The target was a DUF2249 domain-containing protein from Nitrososphaerota, or possibly one domain of it. Its site combined a helical stretch with neighboring strands and offered nonpolar, charged and backbone groups to an antibody Fv.

Target sequence: MRIVTKESSDILSELKRLVGAYGEILEEYGGFAIKIIDERKFPWPDVCQLLLRLNHEVWIERRGDGLYMVSKPVSD

Starting Fv: VH: DVQLQESGPGLVKPSQSLSLTCTVTGYSVTSYSLSNWIRQFPGNELEWMGYINDFGNTRYNPSLKSRISITRDTSKNQFFLQLNPVTTEDTATYYCARFDIPELYFEYWGQGTLVTVSA VL: DIKMTQSPSLMSASPGEKVTMTCSASSSVRFYYWYQQKPRSSPKPWIYLISNLASGVPARFSGSGSGTSYSLTISSMEAEDAATYYCQQWYRNRFTFGAGTKLEIK

A model of the two together, with the target as the first chain:
Amino acid sequence: MRIVTKESSDILSELKRLVGAYGEILEEYGGFAIKIIDERKFPWPDVCQLLLRLNHEVWIERRGDGLYMVSKPVSD
Amino acid sequence: DVQLQESGPGLVKPSQSLSLTCTVTGYSVTSYSLSNWIRQFPGNELEWMGYINDFGNTRYNPSLKSRISITRDTSKNQFFLQLNPVTTEDTATYYCARFDIPELYFEYWGQGTLVTVSA
Amino acid sequence: DIKMTQSPSLMSASPGEKVTMTCSASSSVRFYYWYQQKPRSSPKPWIYLISNLASGVPARFSGSGSGTSYSLTISSMEAEDAATYYCQQWYRNRFTFGAGTKLEIK
């Protein structure tokens, strides 16, 4: 079991570093909504790896203003 | 290098429990991966059953949720499938497989073990 | 949940022919994969994240697609390419496989 509460701000910083100018990050319901600005340069594996290690569900959805990678904590 | 090997009984009676073990070498079940069970029916259809991640959290196929349990023993580098109760429709080849978090695909599969559910 | 449709279920091709098989989903996803399986063997990763070839996969294979429709193409069929090919997608940490396309050599 990994404790992630202390590292929440570190995780957002790491997400910002990975995504750079190729996406825009919003926090939603304990997870993230990442607008994808440049699909070809967006670091799909690195972002997914980080979000999966947080035990988040990860998916892609199209919203009115573009394409998003969305994550939220797995709930069961 | 990396190897997964399934083990367990090849014949199980209906209404009983199916229990399988995946023994892992070449990486730790606690490192950067999802440890999965996937089965293949006699008609060759593949069904993902569920995983246990590198922190011990699980996720299951909703079709199996009431019957499935995936656990692990990190000291033996093993993870386990329990499916209870079984019917003849659970006859399949069962694979354990590693979903590699850095690569994001099922890179390593065991050889598979056939489990027949029959009276 | 996302349903996957893989077509055709069975096809054959002569050596040298171009082969294309398709996989579609009920909604747009990004995480598309292909696996090759030969008789009495476990599936092998073949194409990952739509278009990347797994290690050891011949360059005559390619993957493409967008939105809800994805394909695997063999530019020139060879006898060793006869196998069953499964597409697979990942959505909300759940994995779904297509029913498979069995490719035979003529």

The complexes were computer models, so every binding outcome is a prediction and none was measured. Numbering runs sequentially along each chain. Binder residues carry the label VH or VL, and unlabeled residues belong to the target. Each candidate was made from the parent sequence, meaning the best design up to that point, and compared with it.

The first candidate carried VH N53G, at a CDR-H2 asparagine that only grazed N55. No effect on affinity was expected, and the parent sequence stayed. The glycine made no lasting contact, while VH N57 gained a hydrogen bond to N55. The original side chain probably contributed little.

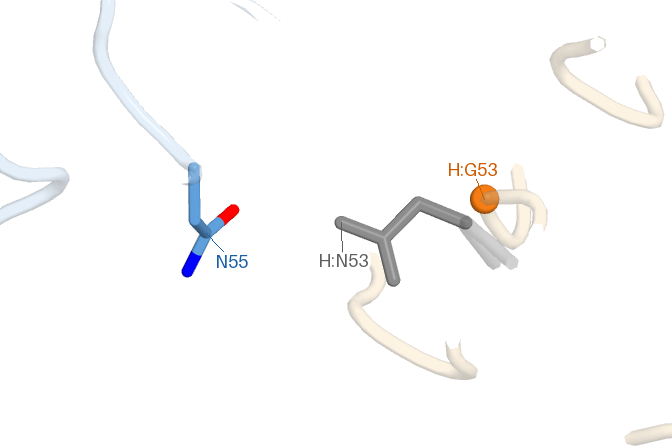
VH N53G near N55, with the old side chain gray, the new one orange and target residues blue. Each close-up shows one of several predicted models, with close polar atoms joined by dashes; the text goes by what most predictions agree on, which may be fewer bonds.

Next came VL R30E with VL L49A. The CDR-L1 arginine lay against W44, and the CDR-L2 leucine had no stable contact. Predicted binding was preserved, and neither substitution was kept. The glutamate rested on I60, the alanine stayed clear, and contacts from VH Y32 to R53 and VH L104 to C48 disappeared. Tolerance of a charge reversal suggested that VL position 30 did not need a positive charge.

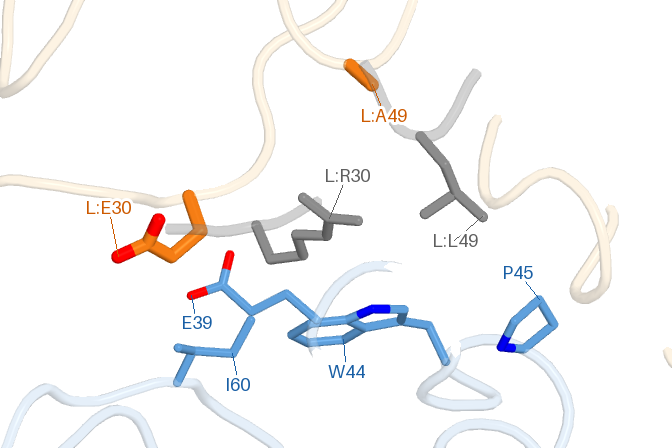
VL R30E and VL L49A, with E39, W44, P45 and I60.

VL N93K replaced a CDR-L3 asparagine that hydrogen-bonded to the backbone of H56 and V58 and leaned on E57. Benchmarked against the parent sequence, it ranked lower for predicted binding and was dropped. The complex could not be modeled reliably. A short amide suits exposed strand backbone, and a long lysine probably could not reproduce those bonds.

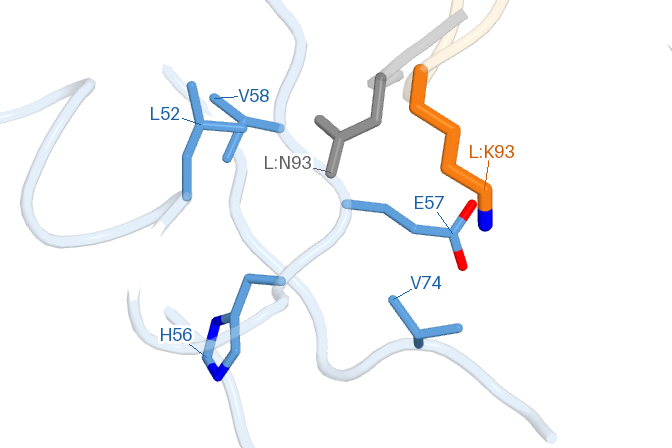
VL N93K, with L52, H56, E57, V58 and V74.

VH N57H and VH L104E changed a CDR-H2 contact with N55 and a CDR-H3 contact with P45 and C48. With both present, affinity was expected to decrease, so they were discarded. No dependable pose emerged. A carboxylate against a nonpolar helix surface could be costly, although the histidine may have shared the blame.

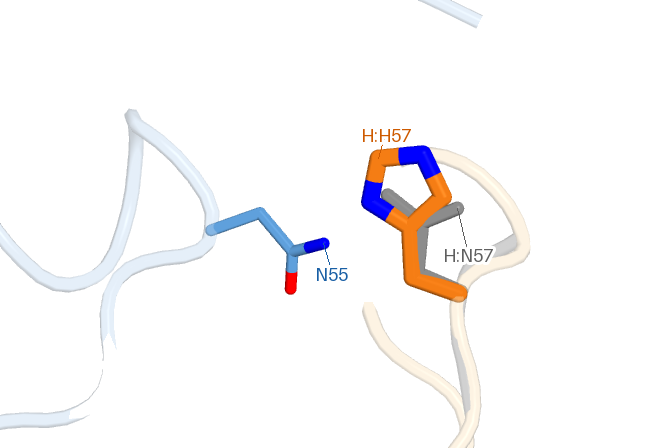
VH N57H near N55, with the variant laid onto the earlier design's pose.

VL W90L shrank a CDR-L3 tryptophan that spanned C48, L52 and V58. The predicted effect on affinity was detrimental, and the tryptophan stayed. The variant's placement was uncertain, but leucine was plausibly too small to cover this patch between helix and strand.

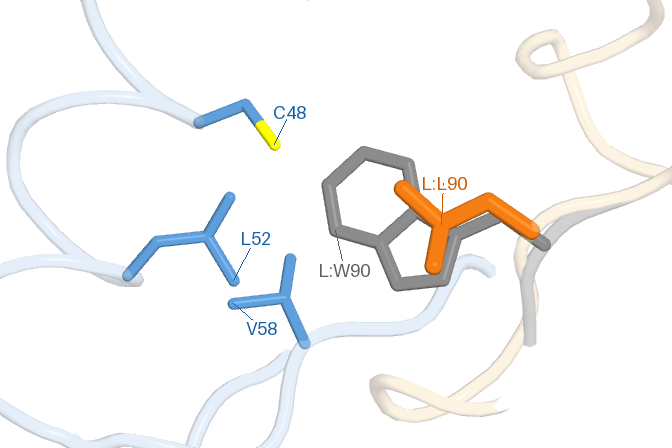
VL W90L, with C48, L52 and V58.

The next candidate paired VH R59I with VL F31Y. The CDR-H2 arginine formed a salt bridge with E57, and the CDR-L1 phenylalanine sat against C48 and I60. Predicted binding was impaired, with no trustworthy pose, and both were rejected. Either removing the charge pair or adding a hydroxyl to a nonpolar contact could have been responsible.

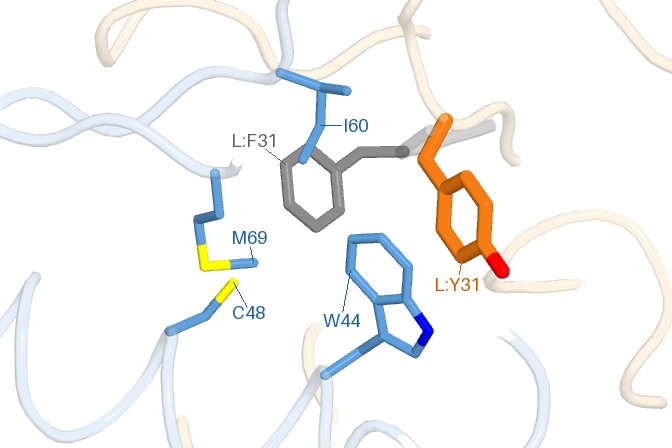
VL F31Y laid onto the earlier design's pose, with W44, C48, I60 and M69.

VL R30F and VL R92H replaced the arginine on W44 and another in CDR-L3. The latter touched W59, formed a salt bridge with E57 and a backbone hydrogen bond with V58, and sat near the like-charged K72. This candidate ranked higher for predicted binding and became the parent sequence. The phenylalanine covered both W44 and I60. The histidine hydrogen-bonded to E57 and kept the V58 and W59 contacts, while VH D54 lost its salt bridge with R53. Broader nonpolar packing or less repulsion from K72 may have helped, but the pair could not separate these explanations.

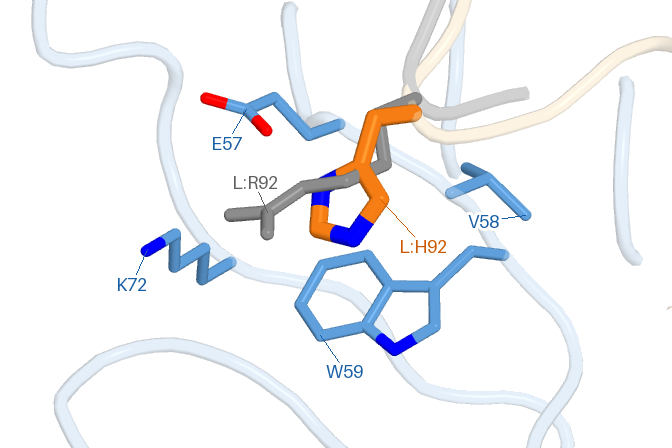
VL R92H, with E57, V58, W59 and K72.

VH V29S altered a CDR-H1 valine with no persistent target contact. Affinity was expected to increase, and the serine was carried forward. It made no contact either, but VH Y32 traded a hydrogen bond with R53 for packing on L52 and a bond to its backbone, and VH I101 reached P45. The benefit was probably indirect, perhaps through a shift of the loop.

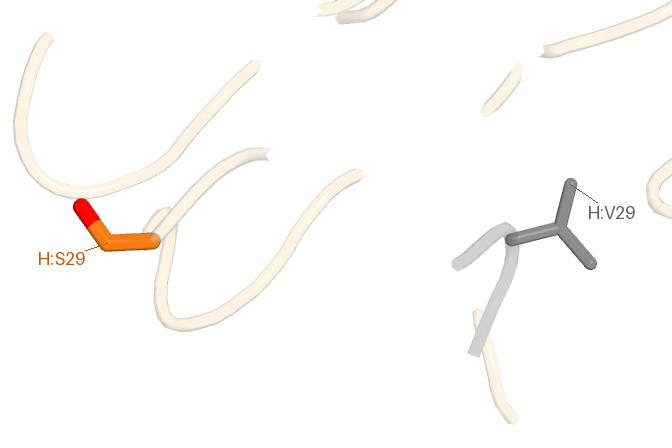
VH V29S, with the old binder laid onto the new pose and no target residue close enough to draw.

VH I101F enlarged a CDR-H3 isoleucine resting on P45 and Q49. The predicted effect on affinity was strongly detrimental, and the isoleucine stayed. The ring touched C48, Q49 and L52 but left P45. It may have been too bulky to let the loop settle against the helix.

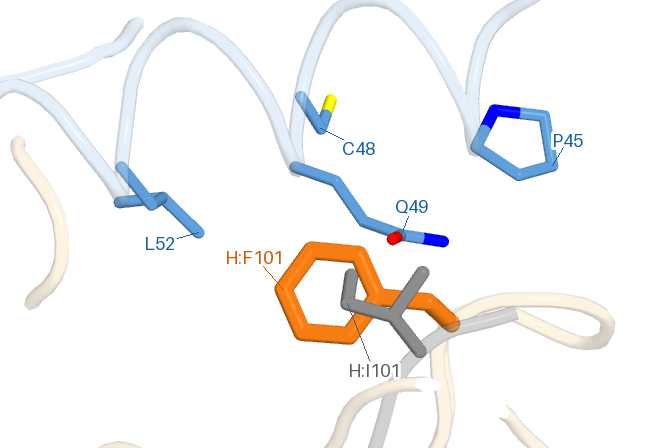
VH I101F, with P45, C48, Q49 and L52.

VH F55D replaced a CDR-H2 phenylalanine lying against R53. Predicted binding improved, and the aspartate joined the parent sequence. It still touched R53, and VH I101 gained L52, although VH Y32 lost its bond to the L52 backbone and VH P102 left P45. An acid beside an arginine likely offered favorable electrostatics, even without a salt bridge in this model.

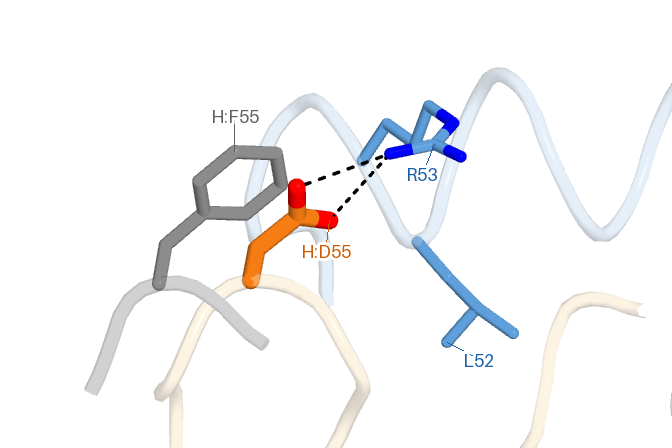
VH F55D, with L52 and R53.

VH Y105R, at a CDR-H3 position with no steady contact, came with VL H92R, which reverted the histidine touching E57, V58 and W59. Against the parent sequence, the pair ranked higher for predicted binding, and both were kept. VL R92 regained its E57 salt bridge and its proximity to K72, while VL N93 lost a backbone-to-backbone bond with V58. VH R105 stayed off the target. The salt bridge or an indirect CDR-H3 effect could have helped, but neither was isolated.

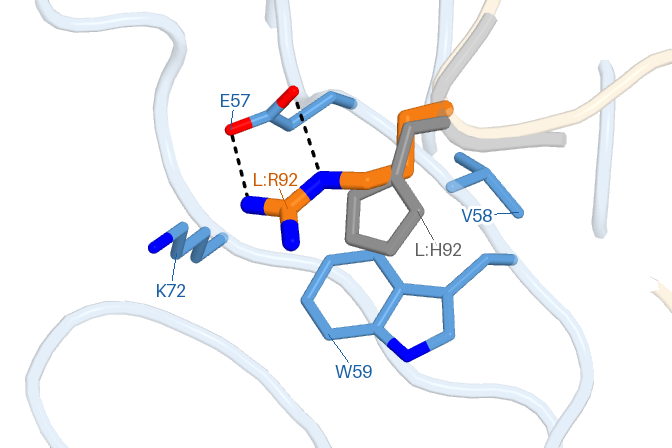
VL H92R, with E57, V58, W59 and K72.

VL Y91N and VL R92H changed adjacent CDR-L3 residues, the tyrosine on W59 and the arginine paired with E57. Affinity was expected to stay about the same, so the parent sequence stood. The asparagine kept W59 and hydrogen-bonded to the I60 backbone, the histidine hydrogen-bonded to E57, and VH R59 lost contact with V74. The new bonds may have offset the missing ring and salt bridge.

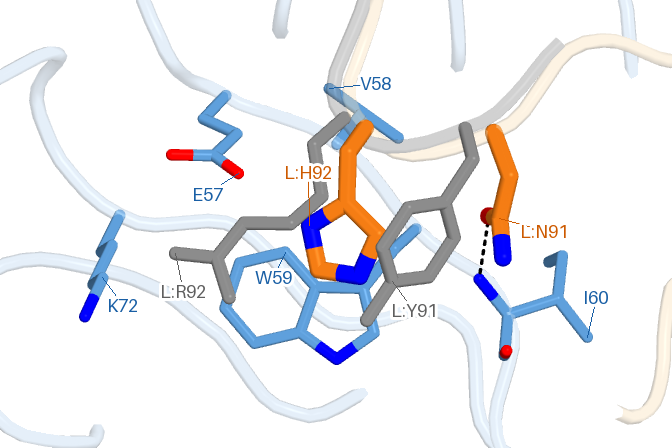
VL R92H and VL Y91N, with E57, V58, W59, I60 and K72.

VL F31Y was then tried alone, at a phenylalanine now resting on I60. Its predicted effect on affinity was severely detrimental, and it was rejected. Tyrosine still touched I60, but VH R59 left V74 and VL R92 stopped packing against E57. The added hydroxyl probably fitted poorly in these nonpolar surroundings, which could also account for the earlier result with VH R59I.

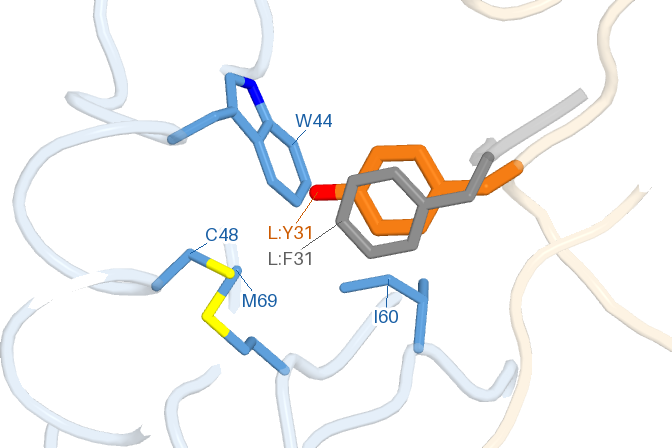
VL F31Y, with W44, C48, I60 and M69.

VH N53D, at an asparagine now brushing L52, was combined with VL R92H at the E57 salt bridge. Predicted binding was preserved, and neither was adopted. The aspartate remained peripheral and the histidine again hydrogen-bonded to E57, while VH D55 left R53 and VH R59 left V74. Both positions appeared tolerant of these exchanges.

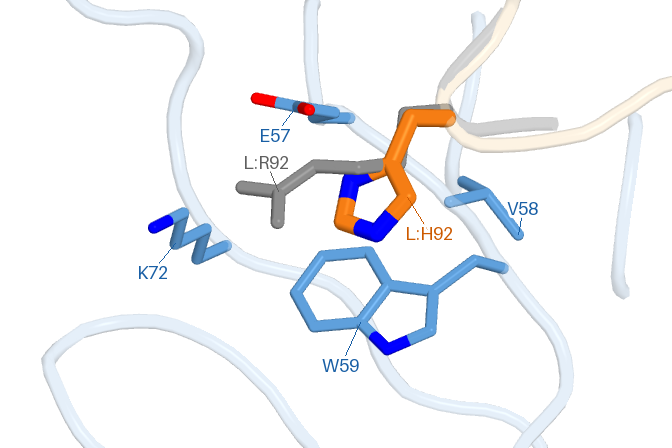
VL R92H, with E57, V58, W59 and K72.

VL F30G removed the ring covering W44 and I60. It ranked below the parent sequence for predicted binding and was dropped. The glycine formed a backbone hydrogen bond with I60, VL V29 reached W59 and E61, and VH D55 lost R53. The new contacts apparently could not replace the ring's packing, and glycine may also have loosened the loop.

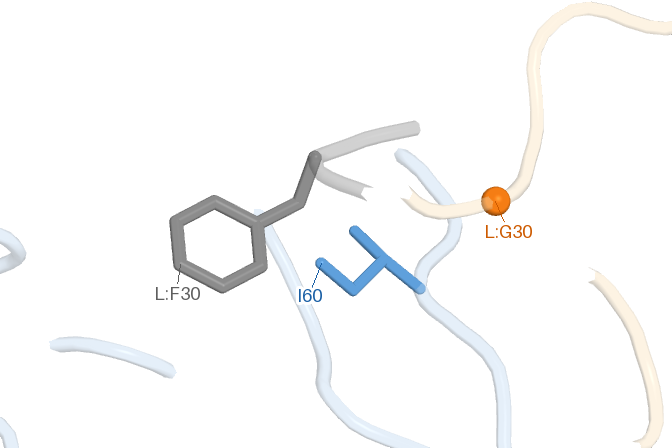
VL F30G near I60, with the old binder laid onto the new pose.

VH G56E, at a CDR-H2 glycine with no regular contact, accompanied VL R92H at the arginine facing E57. Affinity was expected to hold steady, and the parent sequence was retained. The glutamate found no partner, and the histidine bonded to E57 and V58. VL F31 gained C48, while VH R59 lost V74. These repeated ties suggested that histidine and arginine served similarly at VL position 92.

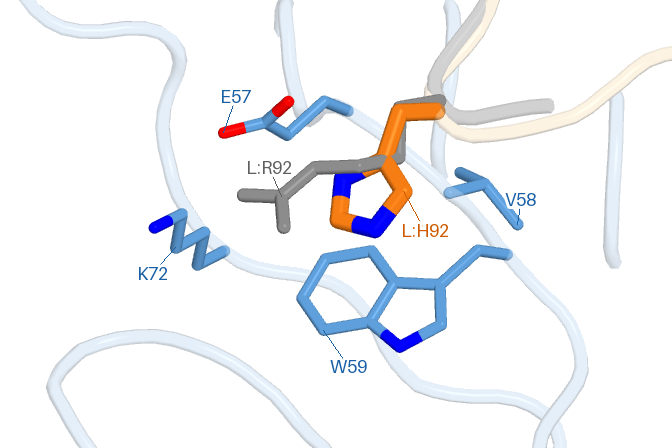
VL R92H, with E57, V58, W59 and K72.

VH Y51L, at a CDR-H2 tyrosine skimming L52, was paired with VL F31Y at the phenylalanine on I60. The predicted effect on affinity was strongly detrimental, and both were discarded. The leucine made no lasting contact, VL Y31 touched I60 and L67, and VL F30 lost W44. VL F31Y alone had caused a similarly large predicted drop, so it was the likelier cause.

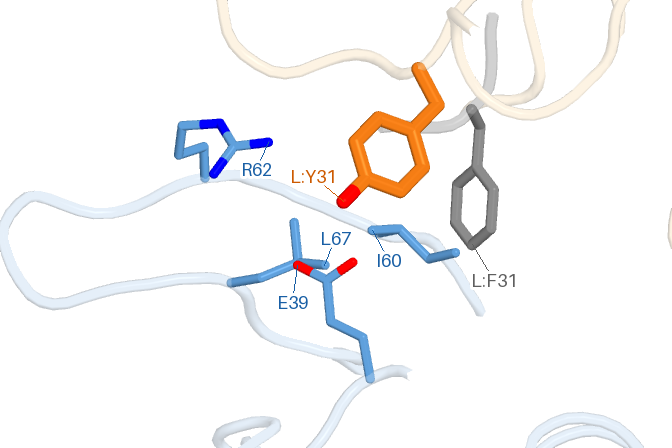
VL F31Y with E39, I60, R62 and L67, the old binder laid onto the new pose.

The best design overall carried VH V29S, F55D and Y105R together with VL R30F, and VL position 92 had returned to arginine. Its predicted binding was far better than that of the starting Fv, and its confidently modeled interface included a salt bridge between VH D55 and R53.

Final Fv: VH: DVQLQESGPGLVKPSQSLSLTCTVTGYSSTSYSLSNWIRQFPGNELEWMGYINDDGNTRYNPSLKSRISITRDTSKNQFFLQLNPVTTEDTATYYCARFDIPELRFEYWGQGTLVTVSA VL: DIKMTQSPSLMSASPGEKVTMTCSASSSVFFYYWYQQKPRSSPKPWIYLISNLASGVPARFSGSGSGTSYSLTISSMEAEDAATYYCQQWYRNRFTFGAGTKLEIK

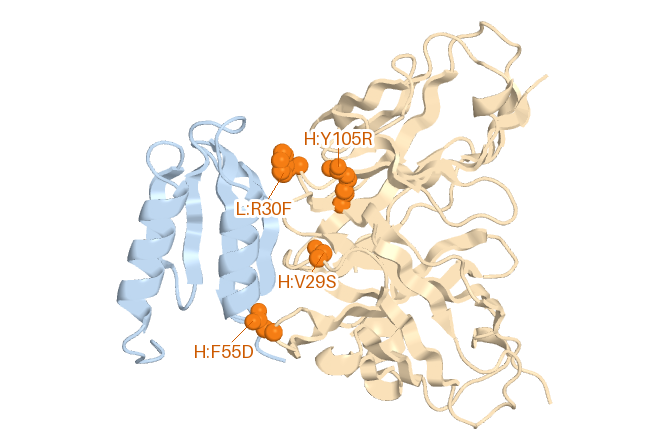
The final complex, with the target pale blue, the binder pale orange and side chains that differ from the start as orange spheres.

The predictions favored well-fitted nonpolar side chains over W44, P45, C48, L52 and I60. That meant phenylalanine at VL 30 and 31, tryptophan at VL 90, isoleucine at VH 101 and probably leucine at VH 104. Along the strand, they favored asparagine at VL 93 for the H56 and V58 backbone, and arginine or histidine at VL 92 for E57. VH R59 also paired with E57, although it was never changed alone. R53 was better served by aspartate than phenylalanine at VH 55, and serine at VH 29 seemed to help from outside the interface. The predictions weighed most heavily against tyrosine at VL 31 and phenylalanine at VH 101, and also against glycine at VL 30, leucine at VL 90 and lysine at VL 93.